# Mutating an antibody Fv against a HicB-like antitoxin

The target was the HicB-like antitoxin of toxin-antitoxin system domain-containing protein, from Enterobacterales.

Target sequence: MRYPVFVFMTKSGTYDGYFVDAIGCFFAGDTFDEALRDAELSFKQYMEVLAEDGGHTPAPSDEAACIDDPRLAQDNGVLAFVEIVHQA

Starting Fv, numbered sequentially along each chain: VH: EVQLVQSGGGLVQPGRSLRLSCTASGFDFSDFRMSWVRQAPGKGLEWVGFINPMRYSSTTEYAASVKGRFTISRDDSKSIAYLQMNSLKTEDTAVYYCTRSFFPIRYWGQGTLVTVSS VL: DVVMTQSPLSLPVTPGEPASISCRSSQSHLYGDGLASKDWYLQKPGQSPQLLIYLLSTRASGVPDRFSGSGSGTDFTLKISRVEAEDVGVYYCMQHMGPSPQTFGPGTKVDIK

Folding the sequences together gives this model.
């Protein structure tokens, strides 16, 4: 499944980001690509913690739901997508 | 089951040091940020600081009231988080809690009382 | 710095009646709002804080459905539809974002009239 993320450059030139559909699931990296790889790891951890509480993995929003999100414009963010593979 | 078991509190004089321990079980400790939160007698909860997991280079952050005096560390091989408290002041008197600081923050240690008094 | 406020700070209640606690964060429209979990904790006398609500409105496992959370922007509310004697304690709102510190409200002491 493909999950939308907002990614933005920090003042130090690194990247921070979060999942649109997974509040509290943040990620970071020294480069944009490293941040997206960290996003996958962070989401897997998020899924593990939700499962501990009996919760369900949120469904991804599509691009149309994200493009006009004021959070994207407010932070000069970039919309990207992260492929998440769910293991049985 | 997830458990956080704390140790190391006590009564100390101002200016002295104390180290608190938080032993974790039931989860992959090395993957999680750990935080310390304190509560002075009759007061609210106050965040003290956190230590990030190894993938974020185990970096730390501290509240201004303790920065420079307190140090958070971790031993991932033993699943223990530590709070080293130096130059203790009477206003540091509190119950200290450790937490697993990943959403949702459900798991708290039982609390450890630190009393700083002459 | 994020400042959290709660209203009321003291809430005497009669069992069986509803109760409502409000929380406000000093930050709005920041990039952190998308990362922030807006949580409620109950600290019963002599105990560690226990999670009631996370993500604004999600009840933690084992929390009775008389507890509900809601809100928008910087404001969020905990409601108890029918207070029970076991609900006595101090309720804290908390906001946290992944890279940021946990920020607690001052607490609301709920007590039986």
């Amino acid at each position: 499944m493909r999950y939308p993320v907002f990614v933005f450059m920090t003042k130090s030139g690194t990247y921070d980001g979060y999942f649109v559909d997974a509040i509290g699931c943040f990620f970071a990296g020294d480069t944009f690509d490293e941040a997206l790889r960290d996003a996958e790891l962070s989401f897997k951890q998020y899924m593990e913690v939700l499962a501990e509480d009996g919760g369900h993995t949120p469904a991804p929003s599509d691009e149309a739901a994200c493009i006009d999100d004021p959070r994207l414009a407010q932070d000069n963010g970039v919309l990207a997508f992260v492929e998440i593979v769910h293991q049985a | 089951e997830v458990q956080l078991v704390q140790s190391g509190g006590g009564l100390v004089q101002p200016g002295r040091s104390l180290r608190l321990s938080c032993t974790a079980s039931g989860f992959d400790f090395s993957d999680f940020r750990m935080s310390w939160v304190r509560q002075a007698p009759g007061k609210g909860l106050e965040w003290v600081g956190f230590i990030n997991p190894m993938r974020y280079s185990s970096t730390t952050e501290y509240a201004a009231s303790v920065k420079g005096r307190f140090t958070i560390s971790r031993d991932d091989s033993k699943s223990i988080a530590y709070l080293q408290m130096n130059s203790l002041k009477t206003e540091d008197t509190a119950v200290y809690y450790c937490t697993r600081s990943f959403f949702p923050i459900r798991y708290w240690g039982q609390g450890t009382l630190v009393t700083v008094s002459s | 710095d994020v400042v959290m406020t709660q209203s009321p700070l003291s809430l005497p209640v009669t069992p069986g009646e509803p109760a409502s606690i409000s929380c406000r964060s000093s930050q709005s429209h920041l990039y952190g709002d998308g990362l922030a979990s807006k949580d409620w904790y109950l600290q019963k006398p002599g105990q560690s804080p226990q999670l009631l609500i996370y993500l604004l409105s999600t009840r933690a496992s084992g929390v009775p459905d008389r507890f509900s959370g809601s809100g928008s922007g910087t404001d969020f509310t905990l409601k108890i539809s029918r207070v029970e004697a076991e609900d006595v304690g101090v309720y804290y709102c908390m906001q946290h974002m992944g890279p940021s510190p946990q920020t607690f409200g001052p607490g609301t002491k709920v007590d039986i009239k």

Every structure and effect here was computed, with outcomes drawn from comparing predicted interfaces rather than from measurement.

## Round 1: VL p.Gly34Val

Where VL p.Gly34Val was made, predicted affinity was preserved. This CDR-L1 glycine had grazed target Tyr18, Ile23 and Arg71, whereas valine held no steady contact. The pose shifted, and VH Arg33 replaced VH Arg55 in a salt bridge to target Asp38, perhaps an even trade. The starting design remained the incumbent.

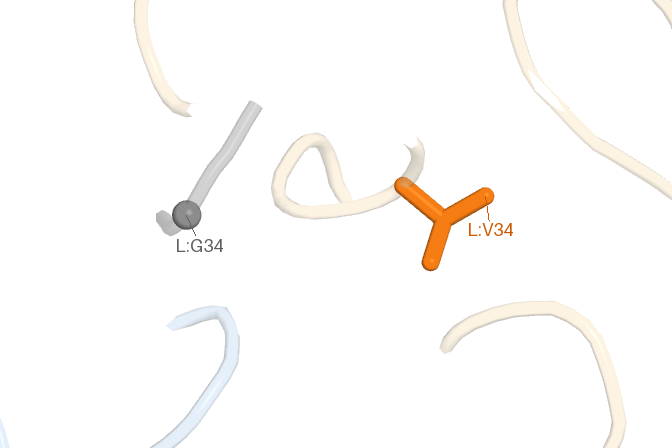
VL p.Gly34Val, with the old binder overlaid on the new pose; close-ups show old side chains gray, new ones orange and target residues blue, though none is near enough here. Only one of the repeated predictions is pictured each time, with dashes for its possible hydrogen bonds; some don't hold up in repeat predictions, and the text doesn't count them.

## Round 2: VH p.Phe103Tyr and VL p.Tyr54Val

The variant with VH p.Phe103Tyr and VL p.Tyr54Val was a weaker predicted binder than the incumbent. In CDR-H3, the more polar ring kept target Gly24 but lost Tyr46. In the VL framework, valine gave up tyrosine's hydrogen bond and packing with target Asp53. The pose also moved, and either mutation could have been responsible.

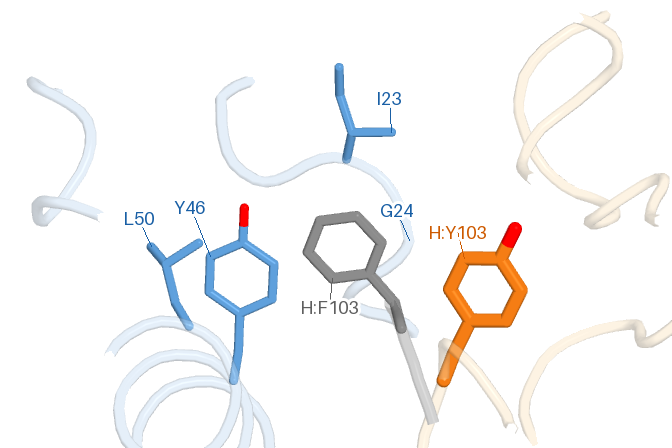
VH p.Phe103Tyr beside target Ile23, Gly24, Tyr46 and Leu50.

## Round 3: VL p.Gly34Leu

Next came VL p.Gly34Leu, whose predicted binding was on par with the incumbent's. Of glycine's faint contacts, leucine retained only target Ile23. The pose shifted again, with the same exchange of arginines at target Asp38. Like valine, leucine apparently found no pocket to fill.

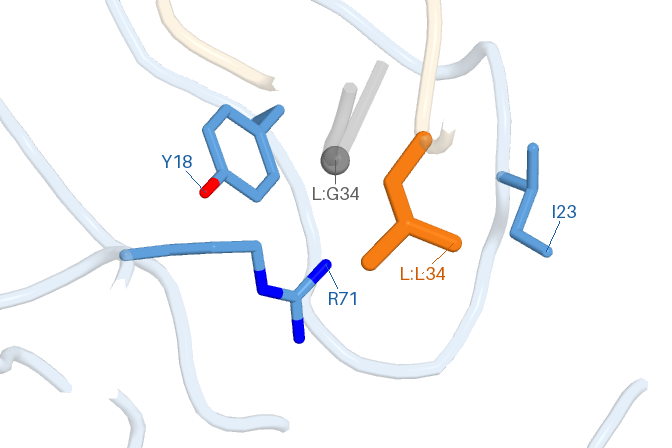
VL p.Gly34Leu with target Tyr18, Ile23 and Arg71.

## Round 4: VL p.Gly98Ser

For this binder, VL p.Gly98Ser was predicted to be neutral. Both residues merely brushed target Phe26 from CDR-L3, and the added hydroxyl found no partner on the target. VL Tyr31 lost its packing against target Tyr18 and Asp75, without evident cost.

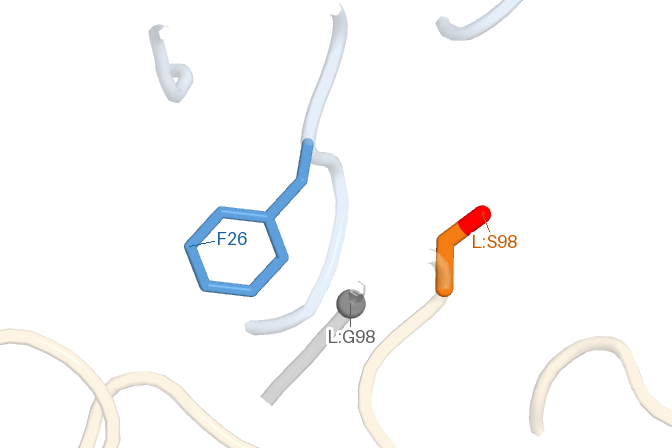
VL p.Gly98Ser near target Phe26.

## Round 5: VH p.Arg100Leu

Predicted affinity after VH p.Arg100Leu was reduced. This CDR-H3 arginine had formed a salt bridge with Glu52, on the target's helical surface. Leucine, shorter and uncharged, made no lasting contact, so the missing charge pair was the likely cause.

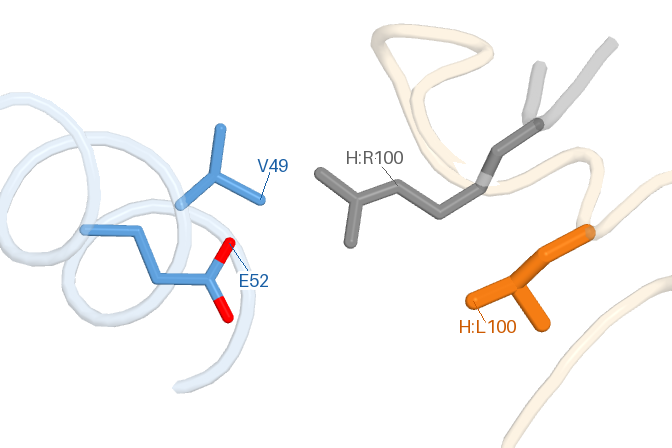
VH p.Arg100Leu with target Val49 and Glu52.

## Round 6: VH p.Asp31Gly

Where VH p.Asp31Gly was made, predicted affinity climbed, and this design became the incumbent. The CDR-H1 residue hydrogen-bonded to target Gln45 through its backbone both before and after. No new contact explained the gain, and some VL packing was even lost. Possibly, removing the carboxylate eased repulsion from this acidic target.

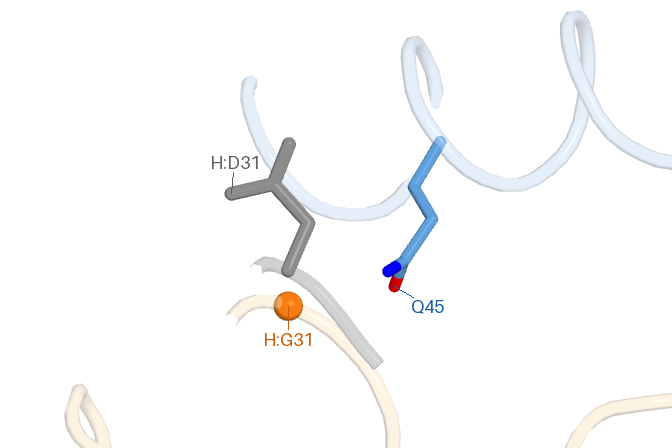
VH p.Asp31Gly beside target Gln45.

## Round 7: VH p.Arg100Asn and VH p.Tyr107Lys

The variant with VH p.Arg100Asn and VH p.Tyr107Lys was predicted to bind more weakly than the incumbent. At target Glu52, asparagine lost arginine's salt bridge and lysine lost tyrosine's glancing contact. VH Arg106 picked up that glutamate, but VH Phe32 stopped packing against target Gln45 and Val49. The result echoed round 5, although the paired mutations could not be separated.

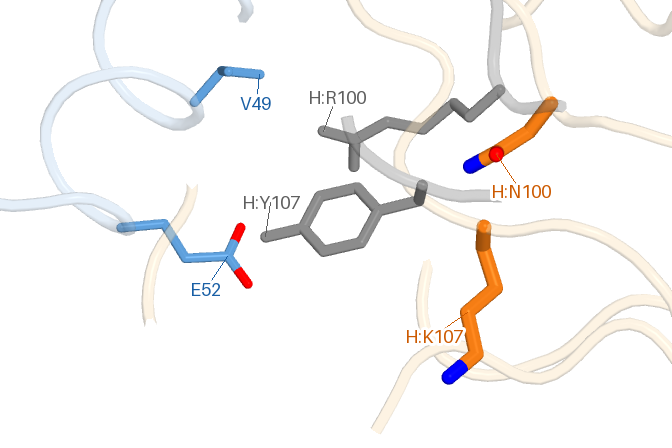
VH p.Arg100Asn and VH p.Tyr107Lys with target Val49 and Glu52.

## Round 8: VL p.Gly32Leu

With VL p.Gly32Leu, modelled binding matched the incumbent's. Neither residue at this CDR-L1 position engaged the target steadily, so the extra hydrophobic surface presumably had nothing to bury itself against.

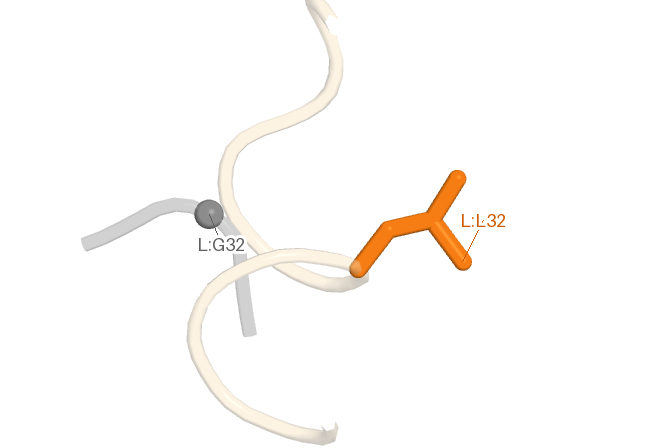
VL p.Gly32Leu, with the old binder overlaid on the new pose and no target residue close enough to draw.

## Round 9: VH p.Phe102Tyr

VH p.Phe102Tyr was neutral for predicted binding. Either CDR-H3 ring lay against Gln45, Tyr46 and Val49 on the target's helical face. The site seemed to accommodate a hydroxyl without rewarding it.

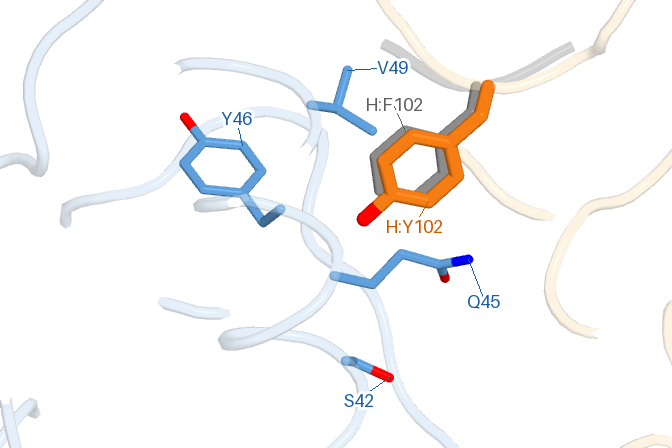
VH p.Phe102Tyr among target Ser42, Gln45, Tyr46 and Val49.

## Round 10: VL p.Gly32Leu and VL p.Leu35Ile

Expected affinity after VL p.Gly32Leu and VL p.Leu35Ile was unchanged. VL position 32 again stayed clear of the target. Also in CDR-L1, isoleucine nestled against target Tyr18 and Phe26, where the incumbent's leucine had only grazed Ile23. That extra packing brought no visible benefit.

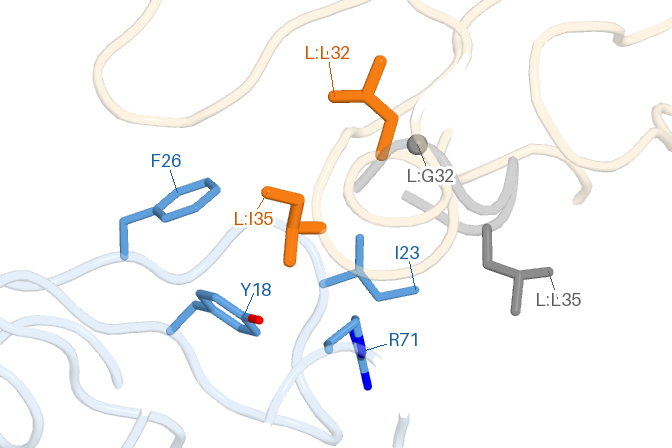
VL p.Leu35Ile and VL p.Gly32Leu with target Tyr18, Ile23, Phe26 and Arg71, the old binder overlaid on the new pose.

## Round 11: VH p.Phe102Leu and VL p.Ser61Ala

Where VH p.Phe102Leu and VL p.Ser61Ala were combined, predicted affinity held. Leucine still covered target Gln45 and Val49 but missed Tyr46, suggesting that a ring was optional. In CDR-L2, alanine packed against target Asp53 and kept the hydrogen bond to it, a backbone interaction needing no serine hydroxyl.

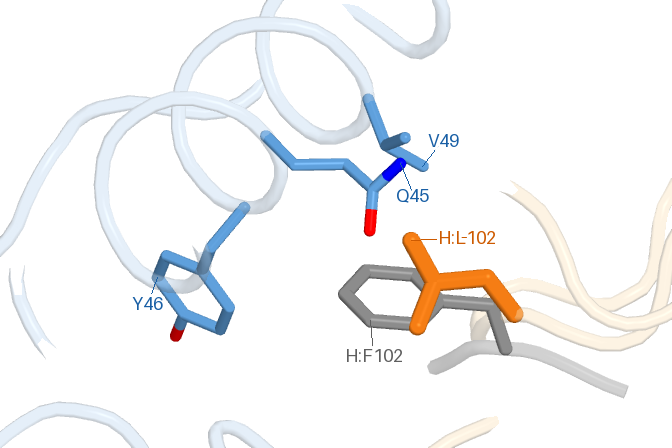
VH p.Phe102Leu with target Gln45, Tyr46 and Val49.

## Round 12: VH p.Gly31Leu

The VH p.Gly31Leu variant was a weaker modelled binder than the incumbent. Leucine kept the backbone bond to target Gln45 and added packing there, but VL Tyr54 and VL Ser61 lost their hydrogen bonds to target Asp53. With glycine ahead of both aspartate and leucine, its small size or flexibility may have mattered more than charge alone.

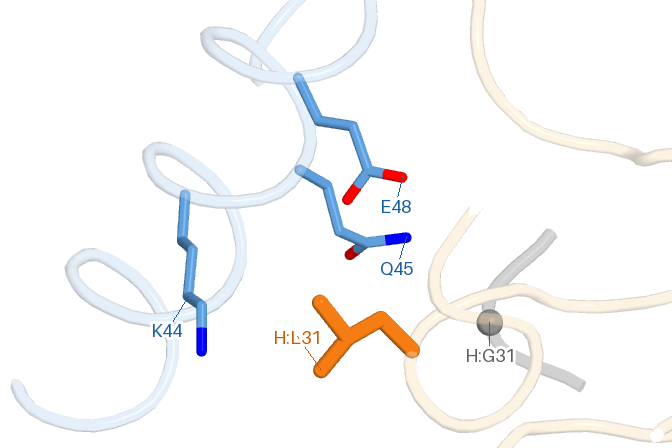
VH p.Gly31Leu beside target Lys44, Gln45 and Glu48.

## Round 13: VL p.Leu30Tyr

Then came VL p.Leu30Tyr, with computed binding level with the incumbent's. The CDR-L1 leucine had only skimmed target Gln74 and Asp75, and tyrosine made no stable contact. There was probably little to lose at this edge.

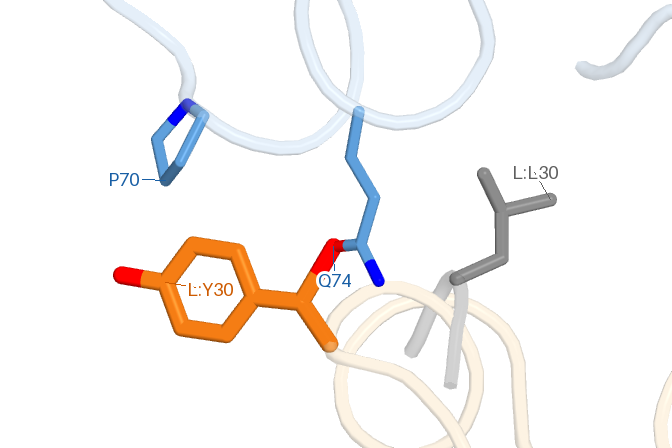
VL p.Leu30Tyr near target Pro70 and Gln74, with the old binder overlaid on the new pose.

## Round 14: VH p.Arg55Trp and VL p.Tyr31Pro

Together, VH p.Arg55Trp and VL p.Tyr31Pro hindered predicted binding. In CDR-H2, tryptophan forfeited the salt bridge to target Asp38 and only brushed Arg37, while VH Tyr56 lost its hydrogen bond to that same aspartate. In CDR-L1, proline traded packing on target Tyr18 for Phe8 and Asp75. Losing the polar contacts was a plausible cause, but so was proline's backbone constraint.

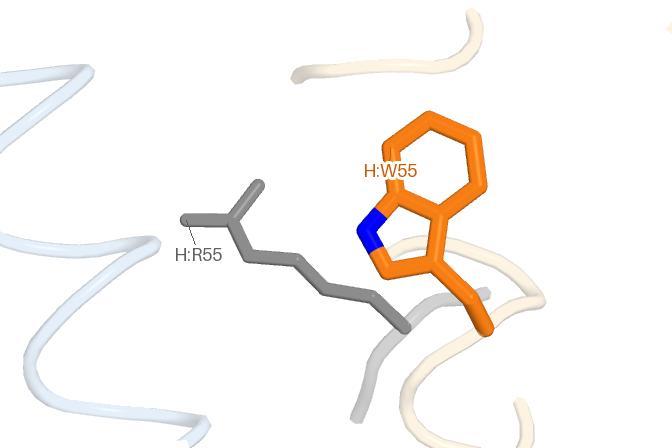
VH p.Arg55Trp, with the old binder overlaid on the new pose and no target residue within drawing range.

## Round 15: VH p.Pro104Leu and VL p.Leu35Ile

Predicted affinity after VH p.Pro104Leu and VL p.Leu35Ile was greatly improved, making this the new incumbent. In CDR-H3, leucine packed against target Val49, which proline had only grazed, and VH Phe103 joined it there. VL position 35 merely brushed target Ile23 before and after, while VL Ser61 regained packing on target Asp53. Fuller burial of the hydrophobic valine offered a plausible explanation, but neither mutation was tried alone.

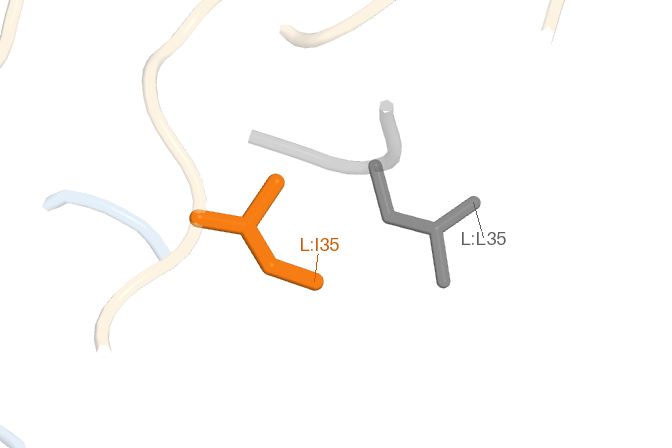
VL p.Leu35Ile, with the old binder overlaid on the new pose and no target residue near enough to show.

## Round 16: VH p.Arg106Ser and VL p.Asp33Ser

Where VH p.Arg106Ser and VL p.Asp33Ser were made, predicted affinity was maintained. The CDR-H3 serine lost arginine's salt bridge to target Asp53. The CDR-L1 serine, replacing an unengaged aspartate, hydrogen-bonded to target Tyr18 and packed against Arg71. Loss and gain may have cancelled, or both may have been minor.

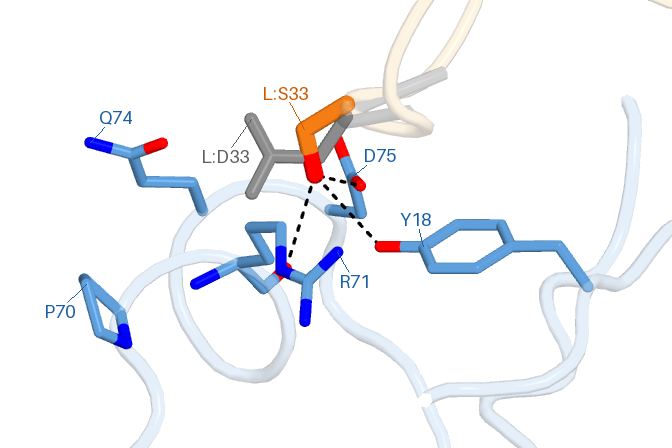
VL p.Asp33Ser with target Tyr18, Pro70, Arg71, Gln74 and Asp75.

## Round 17: VH p.Phe102Tyr and VH p.Phe103Val

The variant with VH p.Phe102Tyr and VH p.Phe103Val was no different from the incumbent in predicted binding. Tyrosine kept the existing packing and added a hydrogen bond to the backbone of target Ser42. Valine retained target Tyr46 but lost Gly24, Val49 and Leu50. The new bond perhaps offset the smaller footprint.

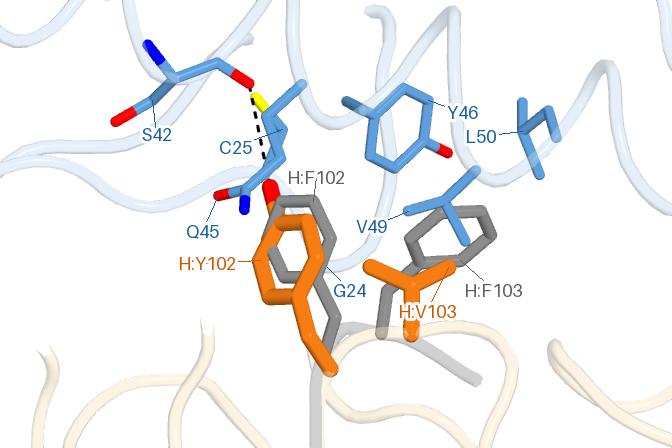
VH p.Phe102Tyr and VH p.Phe103Val among target Gly24, Ser42, Gln45, Tyr46, Val49 and Leu50.

## What this target wants from a binder

The best design came from round 15 and carried VH p.Asp31Gly, VH p.Pro104Leu and VL p.Leu35Ile. It was predicted to bind far better than the start, with a confidently modelled interface.

Final sequence: VH: EVQLVQSGGGLVQPGRSLRLSCTASGFDFSGFRMSWVRQAPGKGLEWVGFINPMRYSSTTEYAASVKGRFTISRDDSKSIAYLQMNSLKTEDTAVYYCTRSFFLIRYWGQGTLVTVSS VL: DVVMTQSPLSLPVTPGEPASISCRSSQSHLYGDGIASKDWYLQKPGQSPQLLIYLLSTRASGVPDRFSGSGSGTDFTLKISRVEAEDVGVYYCMQHMGPSPQTFGPGTKVDIK

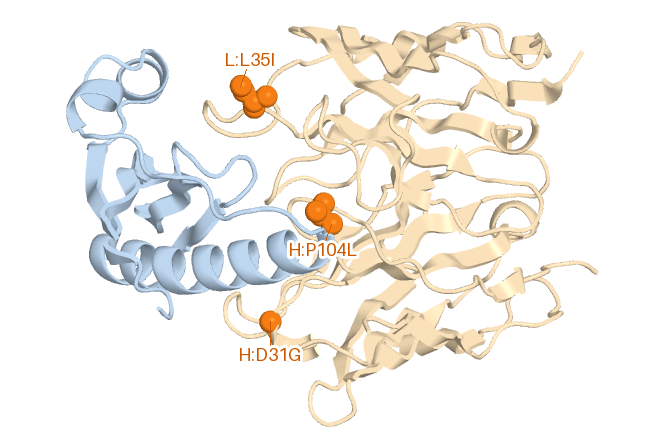
The final complex, with the target pale blue, the binder pale orange and side chains differing from the start as orange spheres.

The predictions favored hydrophobic cover over target Gln45, Tyr46, Val49 and Leu50, supplied by VH Phe32, Phe102, Phe103 and Leu104. VH position 102 also accepted tyrosine and, in a paired change, leucine. Alongside, VL Leu55 rested on target Ile23, and VL Met97 and Pro99 on target Phe26.

They also favored positive or hydrogen-bonding partners for the target's acids. VH Arg100 at target Glu52 had the clearest support. VH Arg55 and Tyr56 held target Asp38, while VL Tyr54, the VL Ser61 backbone and the apparently more replaceable VH Arg106 held target Asp53. Glycine was preferred at VH position 31, where the backbone bonded to target Gln45.

The changes to avoid, on these predictions, were aspartate or leucine at VH position 31 and loss of VH Arg100. Replacing VH Arg55 or VL Tyr54 also looked risky, though both were changed only in pairs. Extra bulk at VL positions 30, 32 and 34 brought no predicted gain.